Shaping a nanobody against a CsbD family protein

This site poses a mixed chemical problem: its helices present tryptophans and aliphatic side chains among many charged groups. A binder has to cover the oily patches without stranding those charges away from water. The target is a CsbD family protein from Paracoccus, possibly one domain of it.

Target sequence: MEWDRVAKNWLKLREDIQDKWSELSDEEIDIVAGNRERLAGKLQEKYGWTREHAEGEVDRFLRMGGTHGPGGGPDD

Starting nanobody: QVQLVETGGGLVQAGGSLRLSCVASGGNAYIAAMGWFRQAPGKERDFVAGILISPGITYYQDSVKGRFTISRDNAKNTVYLQMNSLKPEDTAVYYCKAHASDRSRRGVVYEVWGRGTLVTVSS

A model of the two together, with the target as the first chain:
């Protein structure tokens, strides 16, 4: 069902974020709530990156994990 | 592992109201979502309502929309199910479910169920 699927996908996404960017706390990941712009902003803050660099890192992360994201199909 | 305890079940007349509570305790866990299922005699356990804890997004089975409301407390360790305009068809054991991850072991996720609370709606 939709609620179970979204909850499982969120747990997986949290794990991937924590594995990639270990400086983010549980609370910080909750604040971003899977939002691209918030994630980039938080990374800029925590790692001292420019906004453009943080956005690039997030976009690469989403491309690499996009085939495993919520509602995703098999690898393209 | 976190434990879930449901309270608030009982006998109520059709058209009445009940409020269920599910308290999550114990374990070193991140709880991503909590929800309610119900099981009538001879039936499979069916989804009723669920909430994503941090963003607060709610989900409802069509048959309960407008009558039931799921909510959470500020500590995010308790969820409630406000059940209004109850019908005999709502009679069931109501179970709380959580989706959680183990804070002490990265990558370990699990689902946990409560023991259930009986709701009986008489005509």
């Amino acid at each position: 069902m939709e609620w179970d699927r979204v909850a499982k996908n969120w747990l997986k996404l949290r794990e991937d974020i924590q594995d990639k960017w270990s400086e983010l706390s549980d609370e910080e990941i909750d604040i971003v709530a899977g939002n691209r712009e918030r994630l980039a902003g938080k990374l800029q803050e925590k790692y001292g990156w420019t906004r453009e660099h943080a956005e690039g890192e997030v976009d690469r992360f989403l491309r690499m994990g996009g085939t495993h994201g919520p509602g995703g199909g098999p690898d393209d | 592992q976190v434990q879930l305890v449901e309270t608030g079940g009982g006998l109520v007349q059709a058209g009445g109201s009940l409020r269920l509570s599910c308290v999550a305790s114990g374990g070193n866990a991140y709880i991503a979502a909590m929800g309610w299922f119900r099981q009538a005699p001879g039936k499979e356990r069916d989804f009723v309502a669920g909430i994503l804890i941090s963003p607060g997004i709610t989900y409802y089975q069509d048959s309960v929309k407008g009558r039931f409301t799921i909510s959470r407390d500020n500590a995010k360790n308790t969820v409630y199910l406000q059940m209004n305009s109850l019908k005999p068809e709502d009679t069931a054991v109501y179970y709380c479910k959580a989706h959680a991850s183990d804070r002490s072991r990265r990558g370990v996720v699990y689902e946990v169920w409560g023991r259930g609370t009986l709701v009986t709606v008489s005509s």

Every structure and outcome here is a model's prediction, with nothing measured at the bench. Numbering is sequential along each chain, not by an antibody scheme. All edits are in the binder, and each trial is made from and compared with the template, the best design so far.

Trial 1 makes Y30S and Y59N. In CDR1, Tyr30 hydrogen-bonds to target Trp10 and Asp30 and lies against Leu11 and Arg14; in CDR2, Tyr59 covers target Glu2 and Trp3. Predicted binding is reduced. Ser30 keeps only a hydrogen bond to target Arg14 and Asn59 grazes Trp3, so lost aromatic surface is a plausible cost.

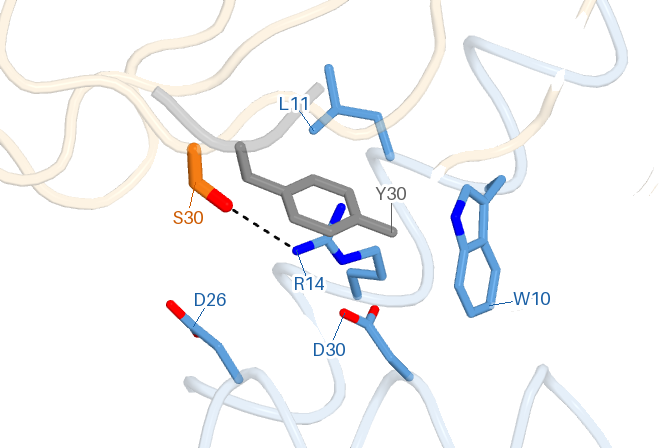
Y30S, with the old side chain gray, the new one orange, and target Trp10, Leu11, Arg14 and Asp30 blue. Dashes in these pictures mark polar contacts in a single prediction; the text counts only contacts that most of the models share.

Trial 2 pairs G50K in CDR2 with K97S in CDR3. Gly50 skims target Trp3, while Lys97 rests on it and forms a salt bridge with Asp4. The variant is far inferior by the score, with no reliable pose. Crowding beside the tryptophan or loss of the charge pair could be responsible.

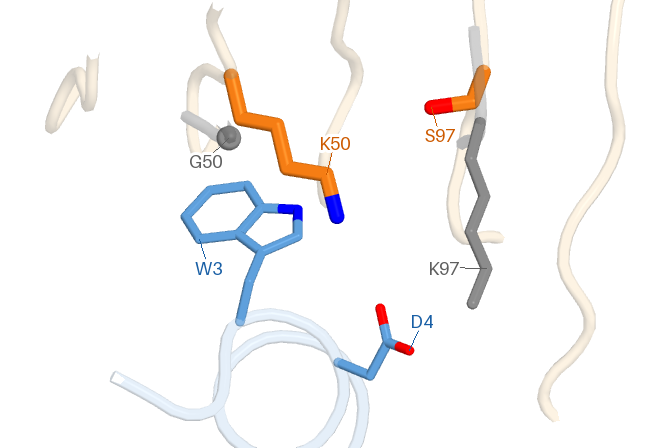
G50K and K97S with target Trp3 and Asp4.

Trial 3 combines Y59F, at the contact with target Glu2 and Trp3, and S101V, where CDR3 brushes target Leu11. It comes out behind in the prediction. The model cannot place it confidently, leaving no contacts to explain why.

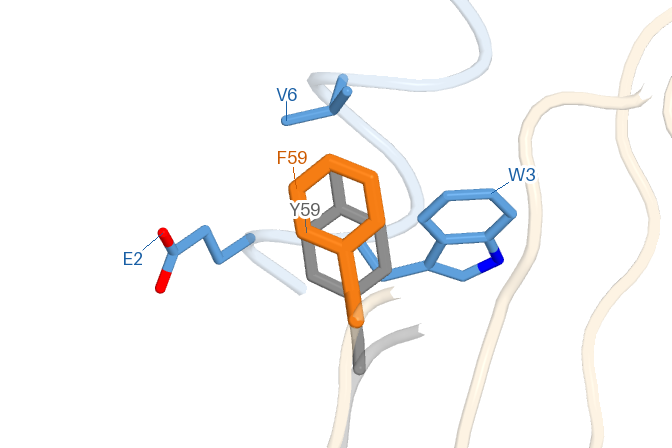
Y59F with target Glu2, Trp3 and Val6.

Trial 4 tries G50A and S101T, at the light contacts with target Trp3 and Leu11. The pair is computed to be strongly unfavorable, and its placement is uncertain. Each adds just one carbon, so one of these positions may have little room.

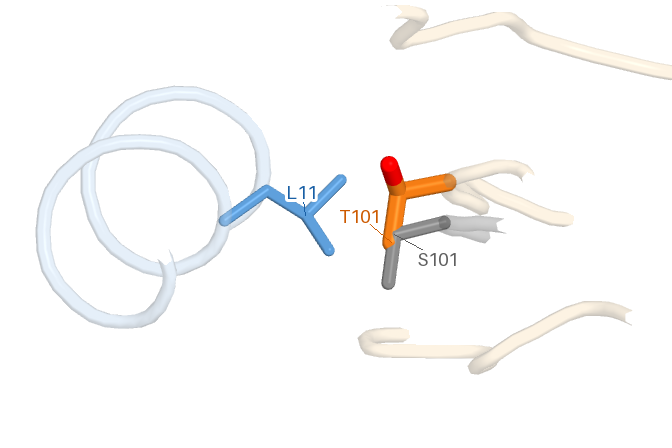
S101T with target Leu11.

Trial 5 joins Y59N, over target Glu2 and Trp3, to R106Y in CDR3, where Arg106 touches target Gln18 and pairs with Asp19. Predicted binding is essentially unchanged, and the template stays. Asn59 still meets target Trp3, and Tyr106 hydrogen-bonds to Asp19, perhaps standing in for the salt bridge.

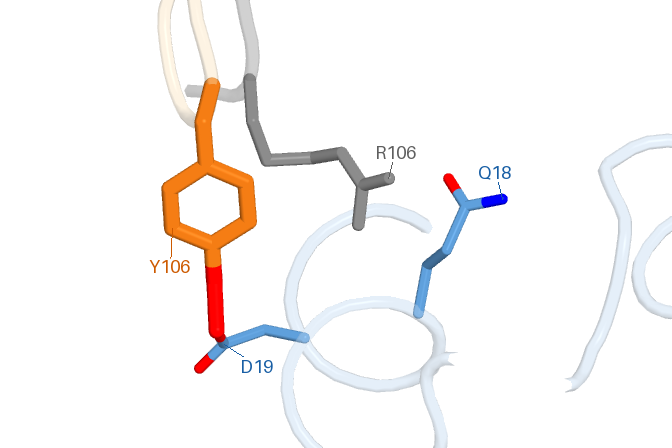
R106Y with target Gln18 and Asp19.

Trial 6 makes Y30D, S101R and R106K, replacing the ring by target Trp10 and Asp30, the serine near Leu11 and the partner of Asp19. The result is inferior by the score. The pose shifts: Arg101 reaches target Glu15, but Lys106 finds no lasting partner and the binder's Asp30 hardly meets target Arg14. The new contact apparently cannot repay those losses.

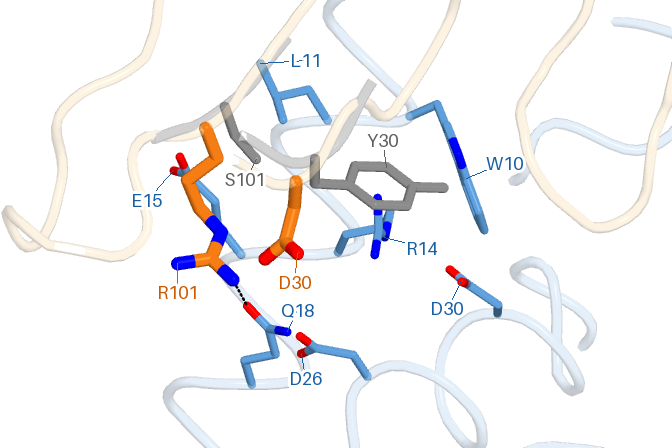
Y30D and S101R with target Trp10, Leu11, Arg14, Glu15 and Asp30.

Trial 7 introduces M34L in CDR1 and S104P in CDR3. Met34 grazes target Trp3, and Ser104 has no consistent contact. Predicted binding is improved, and this becomes the template. The Pro104 backbone hydrogen-bonds to target Arg14 and Gln18, while Leu34 remains marginal and Tyr30 trades its hydrogen bonds for one to target Arg14. Proline may hold the loop in a useful shape, though neither edit is isolated.

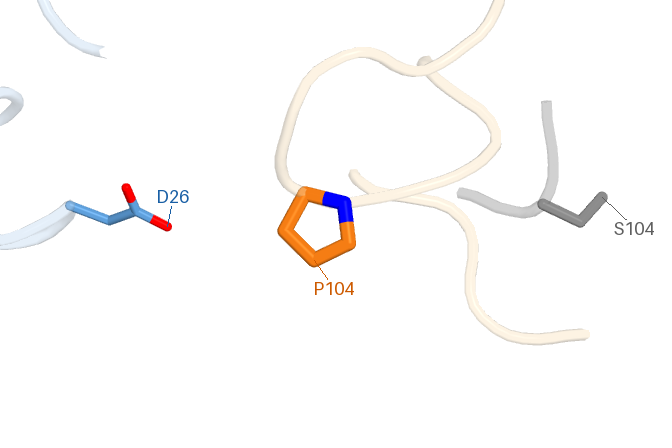
S104P with target Asp26, the old binder laid onto the new pose.

Trial 8 tests Y30V and K97R, where Tyr30 now engages target Arg14 and Lys97 pairs with Asp4. It comes out far behind in the prediction. Arg97 preserves the salt bridge, but Val30 scarcely reaches target Arg14, and Pro104 loses its bond to that residue. Valine may be too short to support this patch.

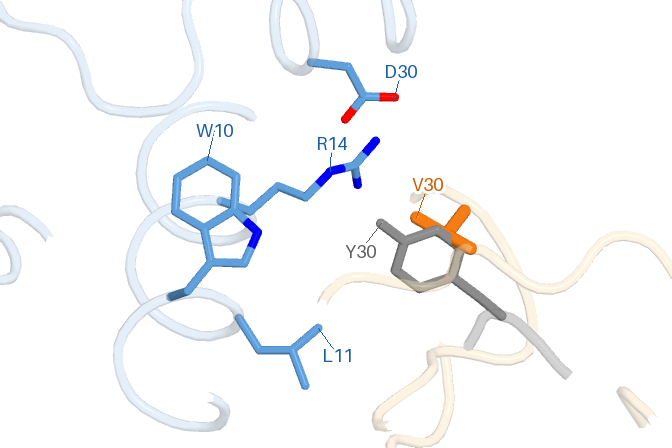
Y30V with target Trp10, Leu11, Arg14 and Asp30.

Trial 9 makes L52I and P55L in CDR2. Leu52 contacts target Trp3 and Trp10, and Pro55 contacts target Trp10 and Asp30. The pair is computed to be favorable and is carried forward. Ile52 spans target Trp3, Val6 and Ala7, Leu55 reaches target Trp10 and Ala33, and Tyr30 regains its original hydrogen bonds. These branched side chains probably fit the nonpolar surface better.

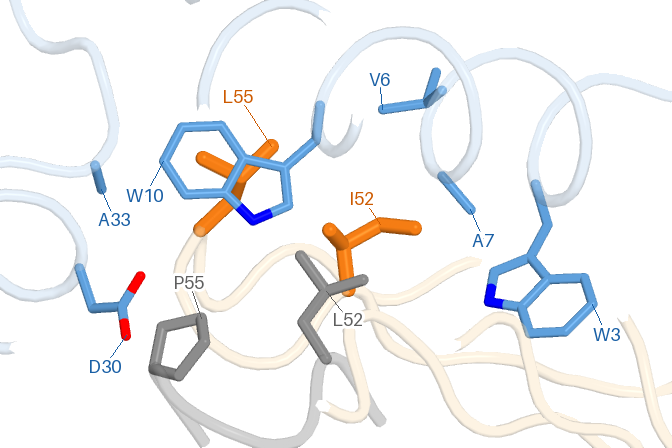
L52I and P55L with target Trp3, Val6, Ala7, Trp10, Asp30 and Ala33.

Trial 10 combines G35M, L55M and R105N. Gly35 in CDR1 borders target Trp3, and Leu55 covers target Trp10 and Ala33. Arg105 in CDR3 touches target Gln18, hydrogen-bonds to the Leu24 backbone and pairs with Asp26. Predicted binding is sharply reduced, and no dependable pose emerges. Asparagine lacks arginine's reach and charge, but either methionine could also be at fault.

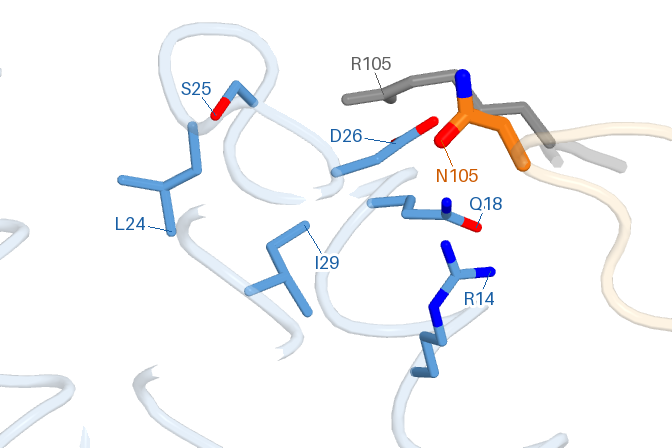
R105N with target Gln18, Leu24 and Asp26, the variant laid onto the earlier pose.

Trial 11 makes A29G in CDR1 and H99K in CDR3. Ala29 has no regular partner; His99 lies against target Trp3, Asp4, Ala7 and Lys8, hydrogen-bonding to Asp4. The variant is about level by the score and is not kept. Lys99 pairs with target Asp4 and touches Ala7 and Leu11, but Lys97 and Glu111 lose their salt bridges, so the changes may cancel.

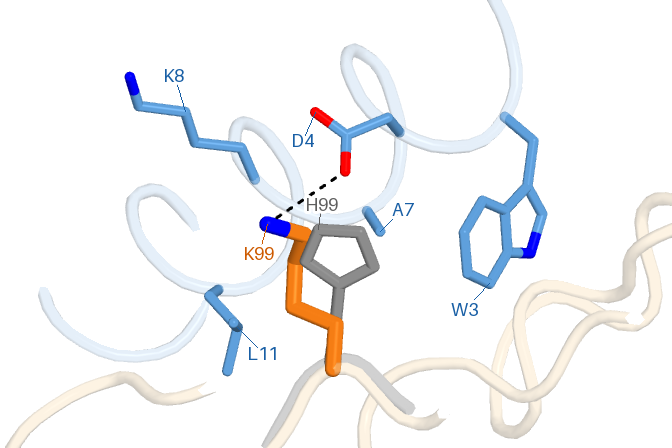
H99K with target Trp3, Asp4, Ala7, Lys8 and Leu11.

Trial 12 repeats A29G and H99K and adds S54A, where CDR2 meets target Trp10 and Asp30. It comes out ahead in the prediction, and all three edits enter the template. Only S54A separates it from trial 11, so alanine makes the difference in this background. Ala54 touches the same residues as serine, so the contacts offer no explanation; shedding a partly buried hydroxyl might help.

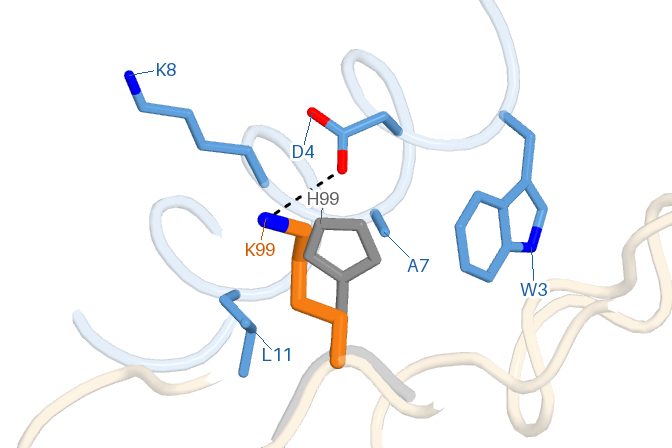
H99K with target Trp3, Asp4, Ala7, Lys8 and Leu11.

Trial 13 applies G35P and G50D to the two glycines bordering target Trp3. The pair is computed to be highly unfavorable, with no trustworthy pose. Proline may distort the strand, and aspartate may bury a charge beside the indole ring.

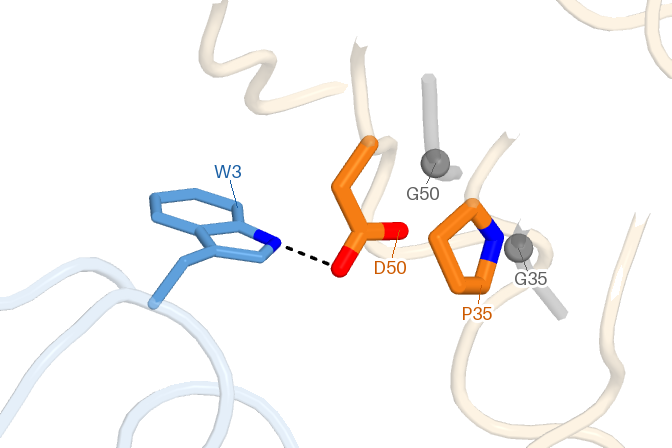
G35P and G50D with target Trp3.

Trial 14 makes Y30L and Y59F. Tyr30 again bonds to target Trp10 and Asp30, and Tyr59 covers target Glu2, Trp3 and Val6. Predicted binding is greatly reduced. Phe59 keeps those contacts, whereas Leu30 touches only target Arg14, which points toward position 30 without isolating it.

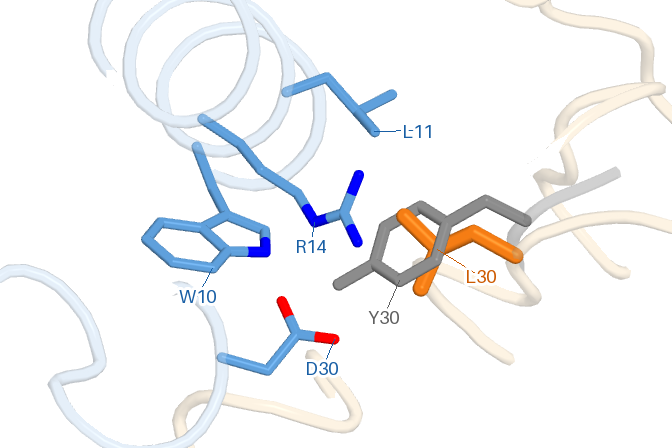
Y30L with target Trp10, Leu11, Arg14 and Asp30.

Trial 15 tries K99I and P104L, replacing the lysine paired with target Asp4 and the proline whose backbone bonds to Arg14 and Gln18. The variant is inferior by the score. Ile99 sits against target Trp3, Asp4 and Ala7 with no charge to offer, Leu104 disengages, and Arg103 takes over target Asp26 from Arg105. Lost polar contacts are the likely cost.

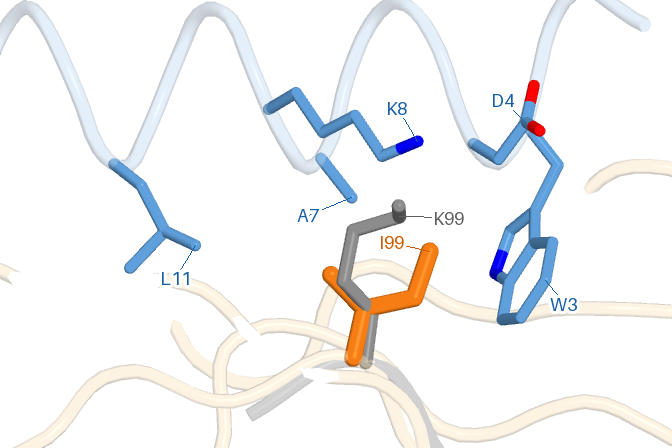
K99I with target Trp3, Asp4, Ala7, Lys8 and Leu11.

Trial 16 pairs A33E in CDR1 with I51L in CDR2. The binder's Ala33 rests on target Trp3, to which the Ile51 backbone hydrogen-bonds. It comes out well behind in the prediction and cannot be placed reliably. Glutamate may be too large and too polar for this spot.

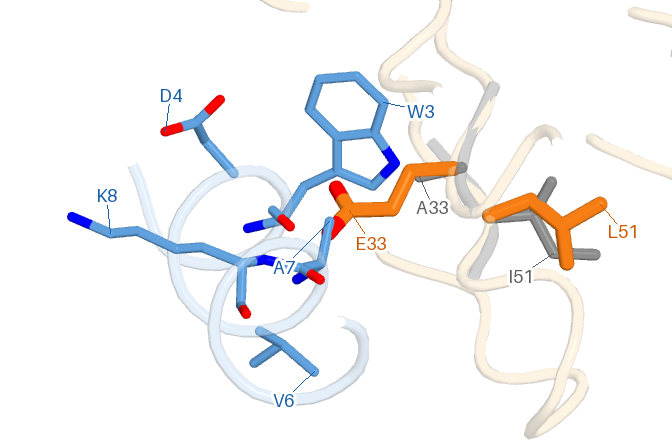
A33E and I51L with target Trp3, Asp4 and Ala7, the variant laid onto the earlier pose.

Trial 17 makes A32G, G35D and Y59T. Ala32 in CDR1 touches target Leu11, Gly35 borders Trp3, and Tyr59 covers Glu2, Trp3 and Val6. Predicted binding is much reduced, and the pose is unresolved. Two edits remove packing surface and the third puts a charge near the tryptophan; any could contribute.

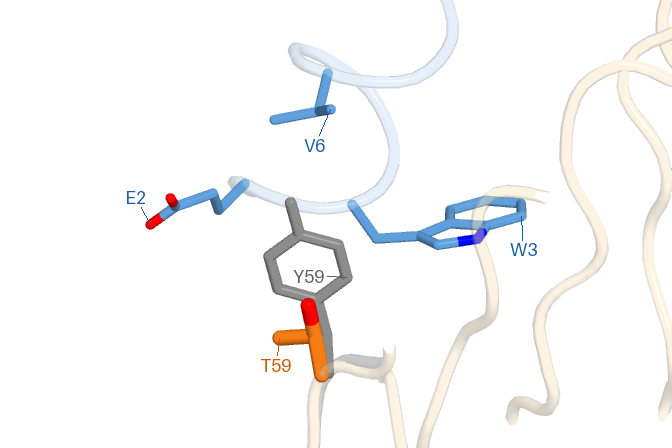
Y59T with target Glu2, Trp3 and Val6, the variant laid onto the earlier pose.

Trial 18 combines Y59F, over target Glu2, Trp3 and Val6, with P104V, beside target Arg14 and Gln18. The pair is computed to be unfavorable. Phe59 holds its contacts, but Val104 disengages and Arg105 loses target Gln18 and Asp26. This echoes trial 15 and suggests that proline organizes the loop.

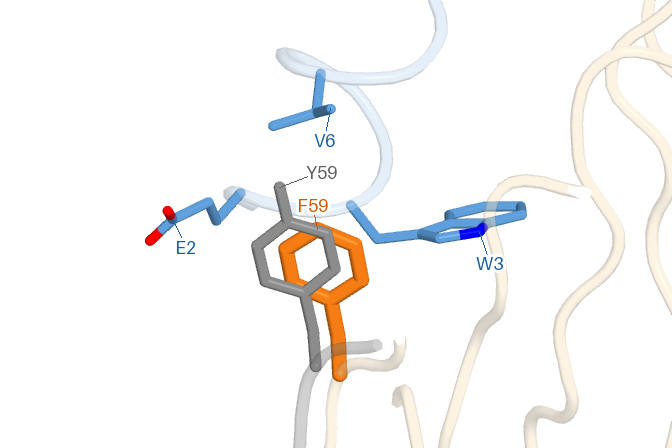
Y59F with target Glu2, Trp3 and Val6.

The best design overall comes from trial 12 and carries A29G, M34L, L52I, S54A, P55L, H99K and S104P. It is far superior to the start by the score, and its interface is modelled with confidence.

Final sequence: QVQLVETGGGLVQAGGSLRLSCVASGGNGYIAALGWFRQAPGKERDFVAGIIIALGITYYQDSVKGRFTISRDNAKNTVYLQMNSLKPEDTAVYYCKAKASDRPRRGVVYEVWGRGTLVTVSS

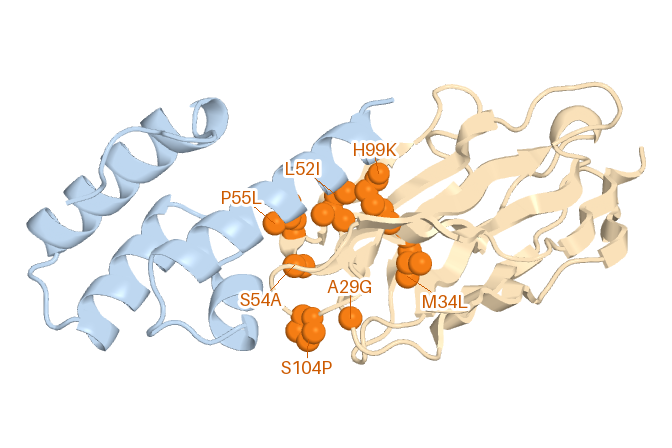
The final complex, target pale blue and binder pale orange, with side chains that differ from the start as orange spheres.

The predictions favor a snug, largely nonpolar pocket for target Trp3, lined by binder Ala33, Tyr59 and framework Phe37 and Phe47, with backbone hydrogen bonds from Leu34 and Ile51. Around target Trp10 they favor aliphatic Ile52, Ala54 and Leu55, plus Tyr30, which offers both a ring and a hydroxyl. In CDR3 they favor Pro104 beside target Arg14 and Gln18, with long cationic side chains at 99, 105 and 106 facing target Asp4, Asp26 and Asp19, although tyrosine appears tolerable at 106.

They argue against replacing binder Gly35 or Gly50, putting an acid at 33, shrinking Tyr30 or giving up Pro104. Each of those changes came with other edits, so these cautions rest on combined results.